The target was the PRC barrel domain of RimM, a ribosome maturation factor from Pelobacter propionicus. The site lay across several of its strands and the adjoining loops, a surface that mixed hydrophobic side chains with charged ones. The binder was a nanobody of 124 residues, numbered here sequentially along the chain.

This was the target sequence: EDEYYWCDLIGLEVATVEGMALGVLEEIFKAGSSDIYVVRGAGREYLIPAIADVIHSVDLEMGRMLITPLEGL

And this was the starting nanobody: QVQLVESGGGLVQAGGSLRLSCAASGRTFSIALMGWFRRAPGKEREFVATIDLSDGSTFYTDSVKGRFTISRDHAKNTVSLQMNSLRPEDTAVYYCAAAVSLGSSGYVYEIRYWGQGTRVTVSA

In silico complex, binder last:
């Protein structure tokens, strides 16, 4: 469930559970014990840790990743 | 506003070294993380290294581990990338980036500021 090949994740559309679109997952790098997803869209770039507190769901069939809401924007 | 200015790029032979610097100015108190990305000719921009400005933790892409070192000069609001054992494959425009933390937990970062880039060319 939290075990995904990187090639399956590259290209997913990423949004918050409230529907705020962040962009497309374009790069992954390893940082300590977890992966970091680089998500790019609309001139913005996010670094998102692949941890349960952040990743809400991944739907490979629909090509979507949902993450927890962002505050402090 | 935060402005990032890179310096230190240039032409170097394979096996040589360069030190890049990024000076941050303006309202820098909100910046939680700084780092470097690079764009090689004909390729997409890729992550190189980051440093957390609160605790000094560093992270590197695999291809530069052991060769590049990111560090911060507390007195000068600068972040540096020491690049050793350079290879022709390191040829790129290197961009300084600065990110703020987002979310109630502070785990997610948004890169809000980019430098204009400094060109590094590594000749065979």
């Amino acid at each position: 469930e939290d075990e995904y090949y990187w090639c399956d994740l590259i290209g997913l559309e990423v949004a918050t559970v409230e529907g705020m679109a962040l962009g497309v997952l374009e790069e992954i790098f390893k940082a300590g014990s977890s992966d970091i997803y680089v998500v790019r869209g609309a001139g913005r770039e996010y670094l998102i840790p692949a941890i349960a507190d952040v990743i809400h769901s991944v739907d490979l069939e629909m090509g979507r990743m949902l993450i927890t809401p962002l505050e402090g924007l | 506003q935060v402005q990032l200015v890179e310096s230190g790029g240039g032409l170097v032979q394979a096996g040589g070294s360069l030190r890049l610097s990024c000076a941050a100015s303006g309202r820098t108190f909100s910046i939680a993380l700084m780092g470097w990305f690079r764009r090689a000719p004909g390729k997409e921009r890729e992550f190189v290294a980051t440093i957390d400005l609160s605790d000094g933790s560093t992270f590197y892409t695999d291809s530069v581990k052991g060769r590049f070192t990111i560090s911060r000069d507390h007195a000068k609001n600068t972040v540096s990338l020491q690049m050793n054992s350079l290879r022709p494959e390191d040829t790129a425009v290197y961009y300084c980036a600065a990110a703020v933390s987002l979310g109630s937990s502070g785990y997610v970062y948004e890169i809000r500021y980019w430098g204009q880039g400094t060109r590094v060319t590594v000749s065979a």

All the structures and binding outcomes were computational predictions, and none was measured.

At the start, the nanobody's CDR3 loop ran along a target strand, with binder Tyr109 and Ile111 making backbone hydrogen bonds to target Leu47 and Glu45. Binder Glu110 and Arg45 formed salt bridges with target Arg44 and Glu45, while binder Phe47 and Phe59 rested on target Phe29 and Ala31. Each candidate was built from the best design so far, the baseline, and compared with it.

The short version for Ser101Pro with Leu102Tyr: predicted binding was worse, so the baseline stayed. Binder position 101 had no steady contact either way. Tyr102 kept the leucine's contact with target Tyr46 but left Leu73 to hydrogen-bond with Glu71, and binder Phe47 lost its backbone hydrogen bond to target Glu27. The proline may have constrained the loop unfavorably, but either change could have been responsible.

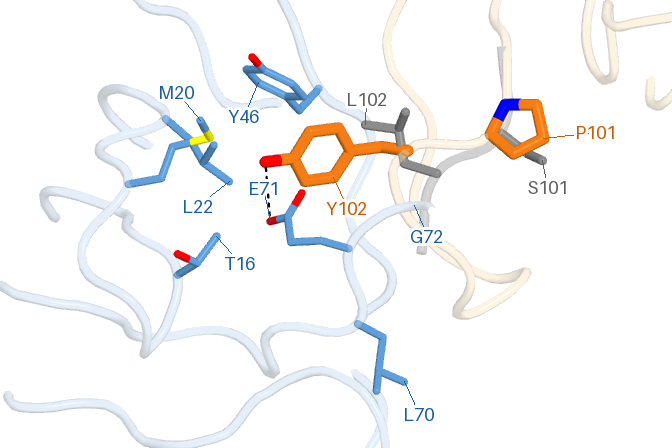
Leu102Tyr and Ser101Pro are shown with target Tyr46, Leu70 and Glu71, with old side chains in gray, new ones in orange and target residues in blue. Each close-up shows one of several predicted models, with close polar atoms joined by dashes; the discussion ignores those that don't recur across predictions.

Once Ser101Arg and Gly106Pro were introduced, the binder was predicted to be neither tighter nor weaker, and the pair was set aside. Arg101, like the serine, found no steady partner. Pro106 settled onto target Ile51, Asp53 and Val54, but binder Tyr107 lost its hold on target Pro49, Ile51 and Val54. One residue seemed simply to have replaced its neighbor on that patch.

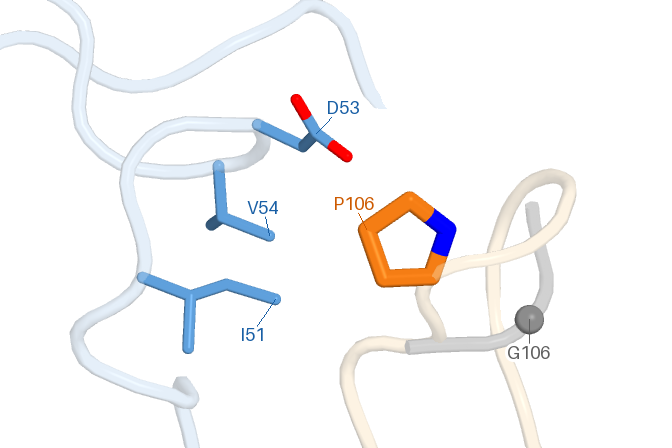
Gly106Pro is shown with target Ile51, Asp53 and Val54, with the old binder laid onto the new pose.

The candidate bearing Leu102Ile and Tyr107Arg performed like the baseline in the predictions and was not kept. Ile102 held on to target Tyr46 and exchanged Leu73 for Leu70. Arg107 still met target Ile51 and gained a salt bridge with Asp53, but gave up Pro49 and Val54. The charge pair may have roughly paid for the lost packing.

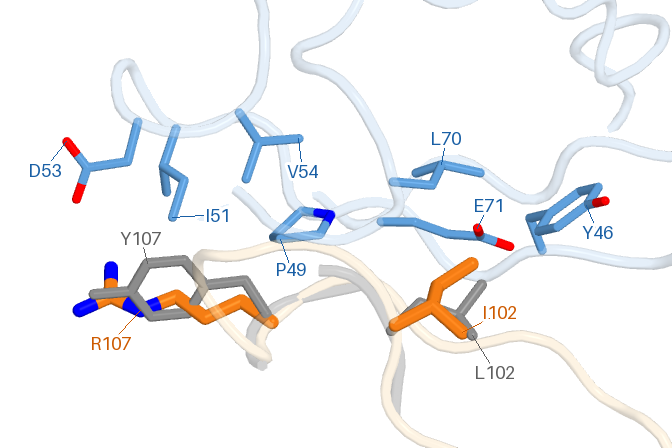
Tyr107Arg and Leu102Ile appear with target Tyr46, Ile51, Asp53 and Leu70.

For Leu102Phe with Tyr109Leu, the computed standing was above the baseline, and both changes were carried forward. Where the leucine at 102 had touched target Tyr46 and Leu73, the phenylalanine lay against Thr16, Met20, Leu22, Tyr46 and Pro69. That largely hydrophobic pocket plausibly suited a ring with no hydroxyl to accommodate. Binder Leu109 lost the tyrosine's packing against target Leu47 but kept the backbone bond. The two contributions could not be separated.

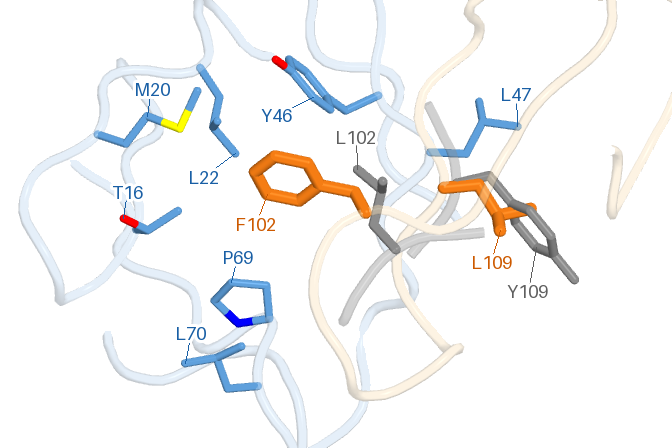
Leu102Phe and Tyr109Leu appear with target Met20, Leu22, Tyr46, Leu47 and Pro69.

Now, when it came to Ser104Gly with Leu109Tyr, predicted binding got slightly worse, and the baseline held. Serine and glycine both only grazed the target loop around Leu70, and position 109 kept its backbone bond to target Leu47. Binder Ser105 moved its hydrogen bond from target Pro69 to Leu70, while nearby packing was both gained and lost. These shifts offered no clear explanation.

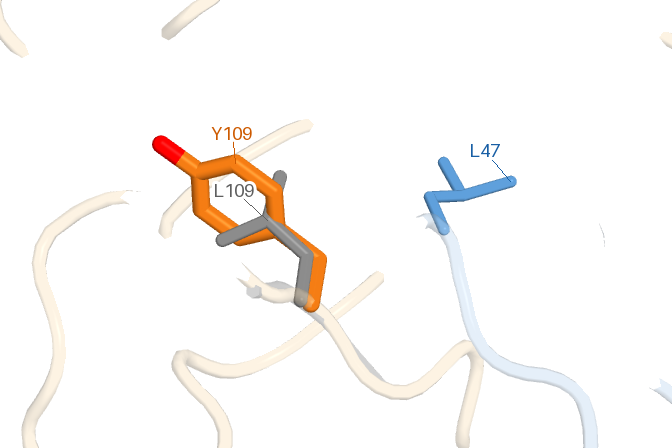
Leu109Tyr is shown beside target Leu47.

The short version for Gly106Pro on its own: better predicted binding, and a new baseline. The glycine had made no steady contact, whereas the proline leaned on target Glu71, and binder Ser105 gained packing against target Pro69. Proline restricts the backbone, so it may have steadied the loop. Earlier, in a different CDR3 sequence, it had come with the loss of binder Tyr107's contacts, and this time those survived.

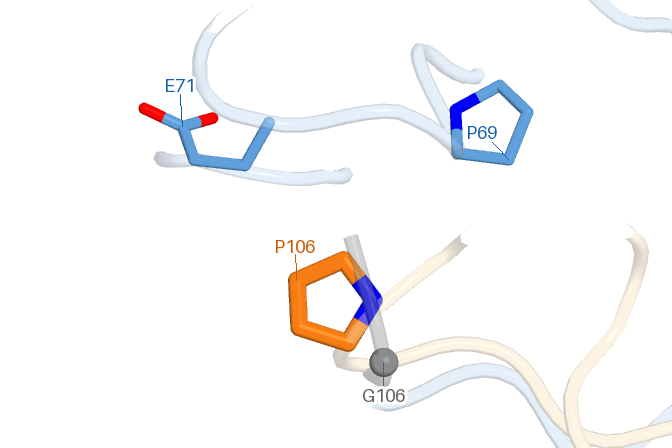
Gly106Pro is shown with target Pro69 and Glu71.

Once Glu110Arg and Ile111Tyr were introduced, the modelled binder became far weaker, and both were dropped. No reliable pose emerged, so only the old contacts offered clues. Binder Glu110 had paired with target Arg44, which an arginine would be expected to repel. Binder Ile111 had fitted against target Glu45 and Leu47, where a bulkier tyrosine might have disturbed the backbone pairing.

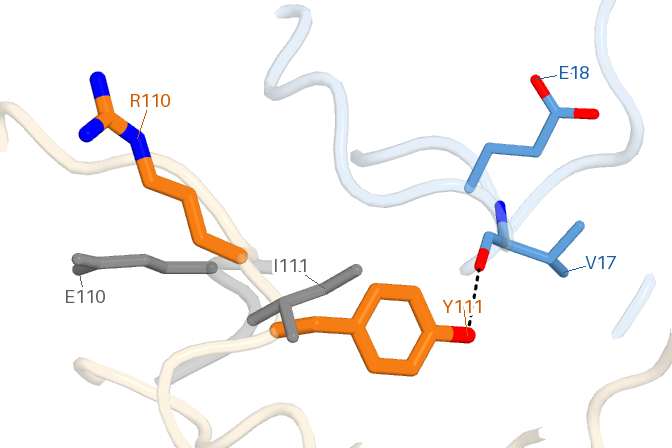
Ile111Tyr and Glu110Arg are shown with target Val17 and Glu18, with the old binder laid onto the new pose.

The candidate bearing Gly103Leu slightly outperformed the baseline in the predictions and took its place. The glycine had lacked any steady partner, and the leucine only brushed target Pro69 and Leu70. Such light contact explained little, although replacing a flexible glycine may have helped the loop hold its shape.

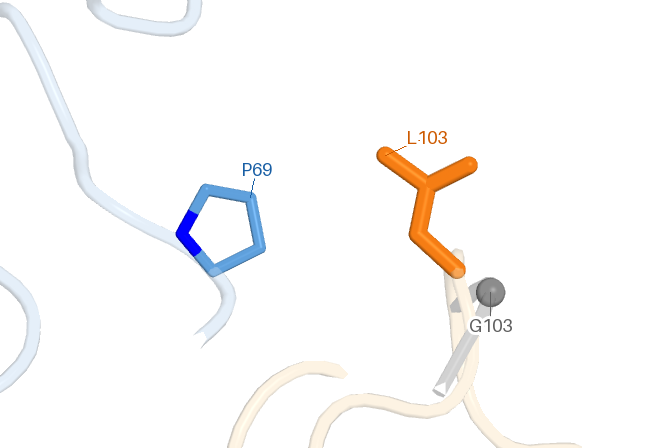
Gly103Leu is shown near target Pro69.

For Leu103Glu with Tyr107Arg, the computed standing was below the baseline, so neither was kept. Glu103 stayed at the fringe of the interface. Binder Tyr107 had covered target Pro49, Ile51, Asp53 and Val54, and the arginine gained a salt bridge with Asp53 and a bond to the Glu71 backbone while leaving Pro49 and Ile51. Binder Glu110 also lost its salt bridge with target Arg44. The new polar contacts apparently fell short of repaying these losses.

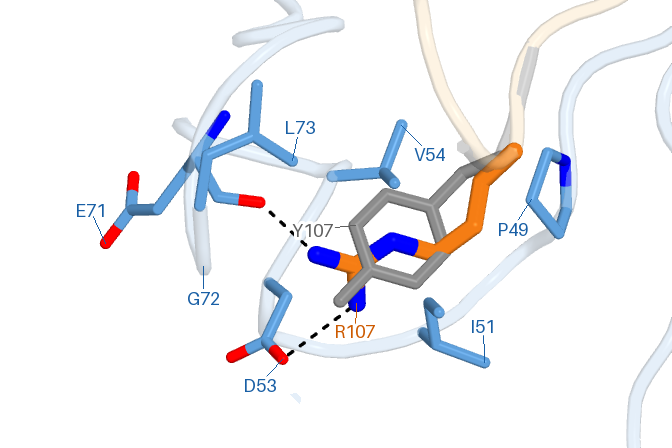
Tyr107Arg appears with target Pro49, Ile51, Asp53, Val54 and Glu71.

Now, when it came to Phe102Leu with Ser105Ile, predicted binding got far worse, and the baseline stood. The candidate could not be placed on the target with confidence. It lacked both the ring that had met target Met20, Leu22, Tyr46 and Pro69 and the serine that had hydrogen-bonded to the backbone of that proline. Either loss could have unsettled the loop.

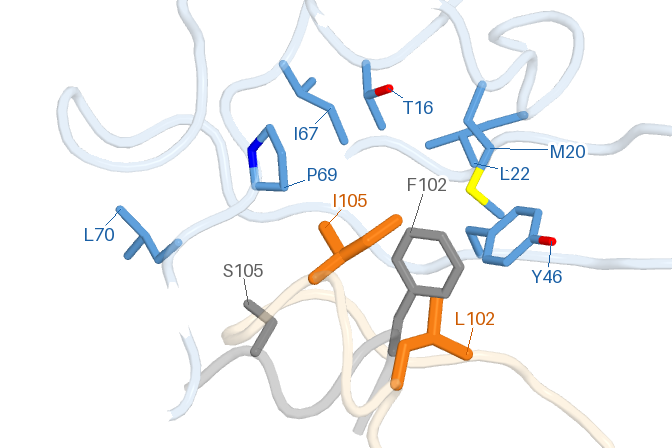
Ser105Ile and Phe102Leu appear with target Met20, Leu22, Tyr46 and Pro69.

The short version for Tyr107Phe: predicted binding was about the same, so the tyrosine stayed. Removing the hydroxyl cost the hydrogen bond to target Asp53, but the ring still covered Pro49, Ile51 and Val54 and now reached Leu70. This suggested that the ring mattered more than its polar tip.

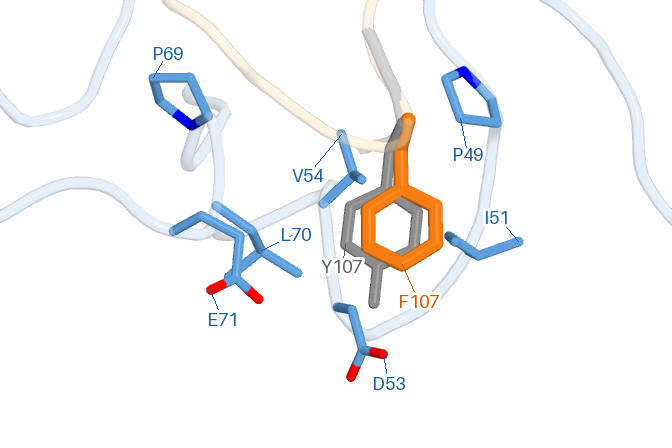
Tyr107Phe is shown with target Pro49, Ile51, Asp53, Val54 and Leu70.

Once Phe59Ser and Tyr107Phe were introduced together, the binder was predicted to be tighter, and it became the baseline. In CDR2, Phe59 had rested on target Ala31 and Gly32. The smaller serine met target Phe29 and Ala31 and hydrogen-bonded to the backbone of Lys30. Binder Phe107 again traded its hydrogen bond for contact with target Leu70. Because Tyr107Phe alone had been neutral, the gain probably came from the serine, by itself or in combination.

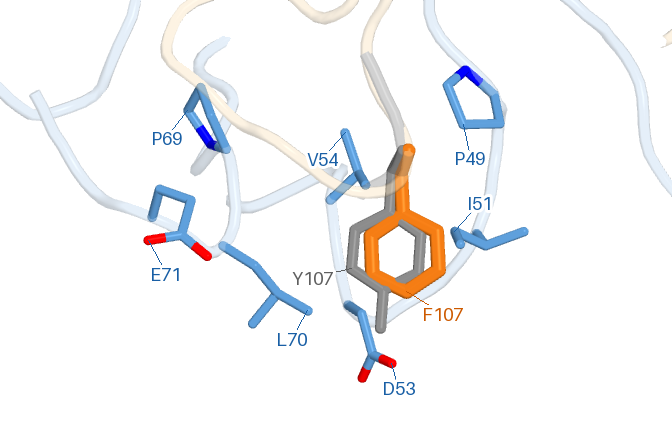
Tyr107Phe appears among target Pro49, Ile51, Asp53, Val54 and Leu70.

The candidate bearing Ser105His and Val108Leu fell far below the baseline in the predictions and was discarded. It had no dependable pose to inspect. Binder Ser105 had sat against target Pro69, and binder Val108 against target Ile48 and Val54. Both replacements were larger, so crowding at either spot was a possible cause.

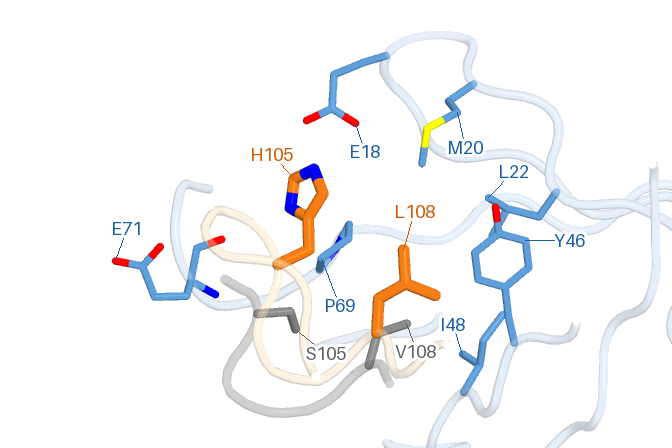
Val108Leu and Ser105His are shown with target Leu22, Tyr46, Ile48 and Pro69.

For Ser105Arg, the computed standing was far below the baseline, which remained in place. The arginine kept contact with target Pro69, reached Thr16 and even formed a salt bridge with Glu18. However, binder Phe102, Leu103 and Phe107 lost their respective contacts with target Pro69, Leu73 and Val54. An exposed salt bridge often contributes little, and this one seemingly came at the expense of hydrophobic packing.

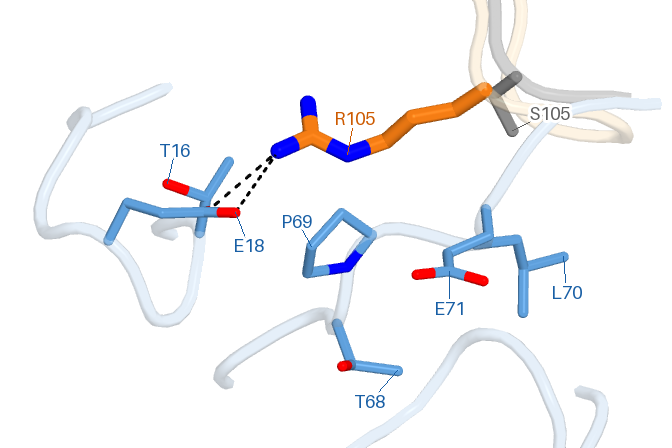
Ser105Arg is shown with target Thr16, Glu18 and Pro69.

Now, when it came to Phe107Leu with Leu109Met, predicted binding got far worse, and neither change was kept. Leu107 retained target Pro49 and Val54 and found Leu73, but lost Ile51, Asp53 and Leu70. Met109 kept the backbone bond to target Leu47 and added packing there. The missing ring looked the likelier cause, though the pair was only tested together.

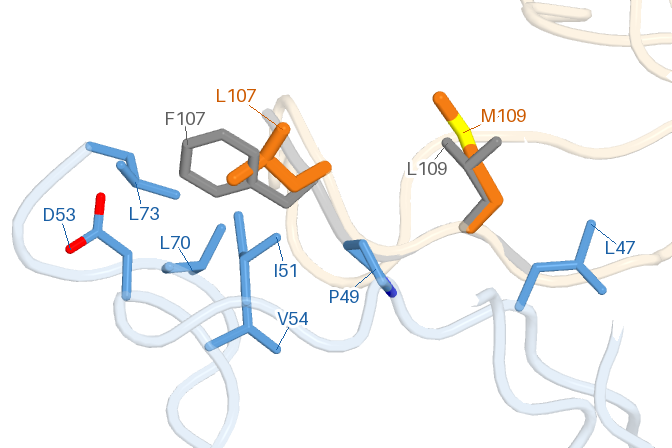
Phe107Leu and Leu109Met appear with target Leu47, Pro49, Ile51, Val54 and Leu73.

The short version for Val108Phe: far worse predicted binding, so the valine stayed. It had touched target Ile48 and Val54, while the phenylalanine reached Leu22, Ile48 and Ile67. At the same time, binder Phe102 lost target Leu22 and Pro69, and binder Leu103 lost target Leu73. The two rings appeared to compete for the same hydrophobic space.

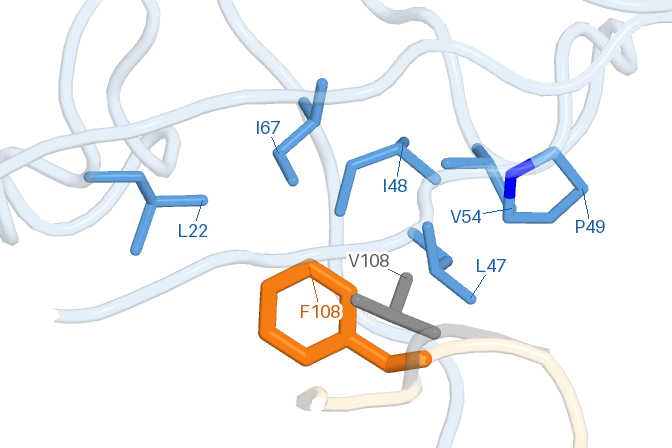
Val108Phe is shown with target Leu22, Ile48, Val54 and Ile67.

The best design overall therefore carried Phe59Ser, Leu102Phe, Gly103Leu, Gly106Pro, Tyr107Phe and Tyr109Leu. It was predicted to bind far better than the starting nanobody, with a confidently modelled interface.

Its sequence was: QVQLVESGGGLVQAGGSLRLSCAASGRTFSIALMGWFRRAPGKEREFVATIDLSDGSTSYTDSVKGRFTISRDHAKNTVSLQMNSLRPEDTAVYYCAAAVSFLSSPFVLEIRYWGQGTRVTVSA

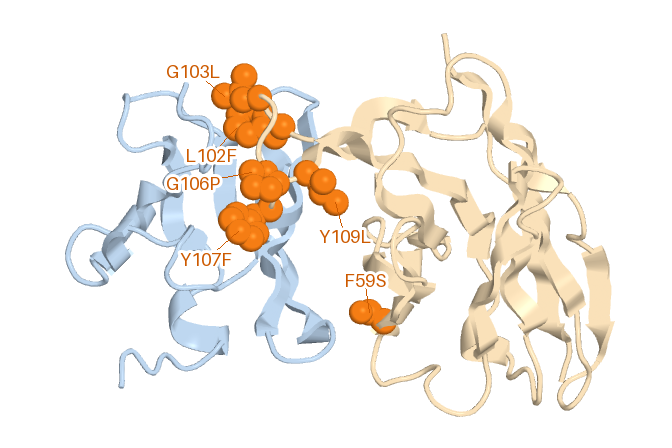
The whole final complex is shown with the target in pale blue, the binder in pale orange and the side chains that differ from the start as orange spheres.

So what did this target want from a binder? The predictions favored a CDR3 that paired its backbone with target Glu45 and Leu47 through binder Ile111 and Leu109, with an acidic residue at 110 facing target Arg44. Around that anchor, they favored phenylalanine at 102 in the pocket of target Met20, Leu22, Tyr46 and Pro69, and an aromatic ring at 107 across target Pro49, Ile51 and Val54.

In between, they favored a small serine at 105, a compact valine at 108, proline at 106 in the right loop context and, slightly, leucine at 103. Outside CDR3, a small hydrogen-bonding residue at 59 appeared to suit the backbone of target Lys30, alongside the framework contacts of binder Arg45, Phe47 and Trp114.

The predictions argued against bulk at binder positions 105 and 108, and gave no reason to trade the ring at 107 for a charge. With less certainty, since the changes came in pairs, they also argued against leucine in place of either ring and against reversing the charge at 110 while enlarging 111. Added contacts tended not to help when they displaced the hydrophobic packing already there.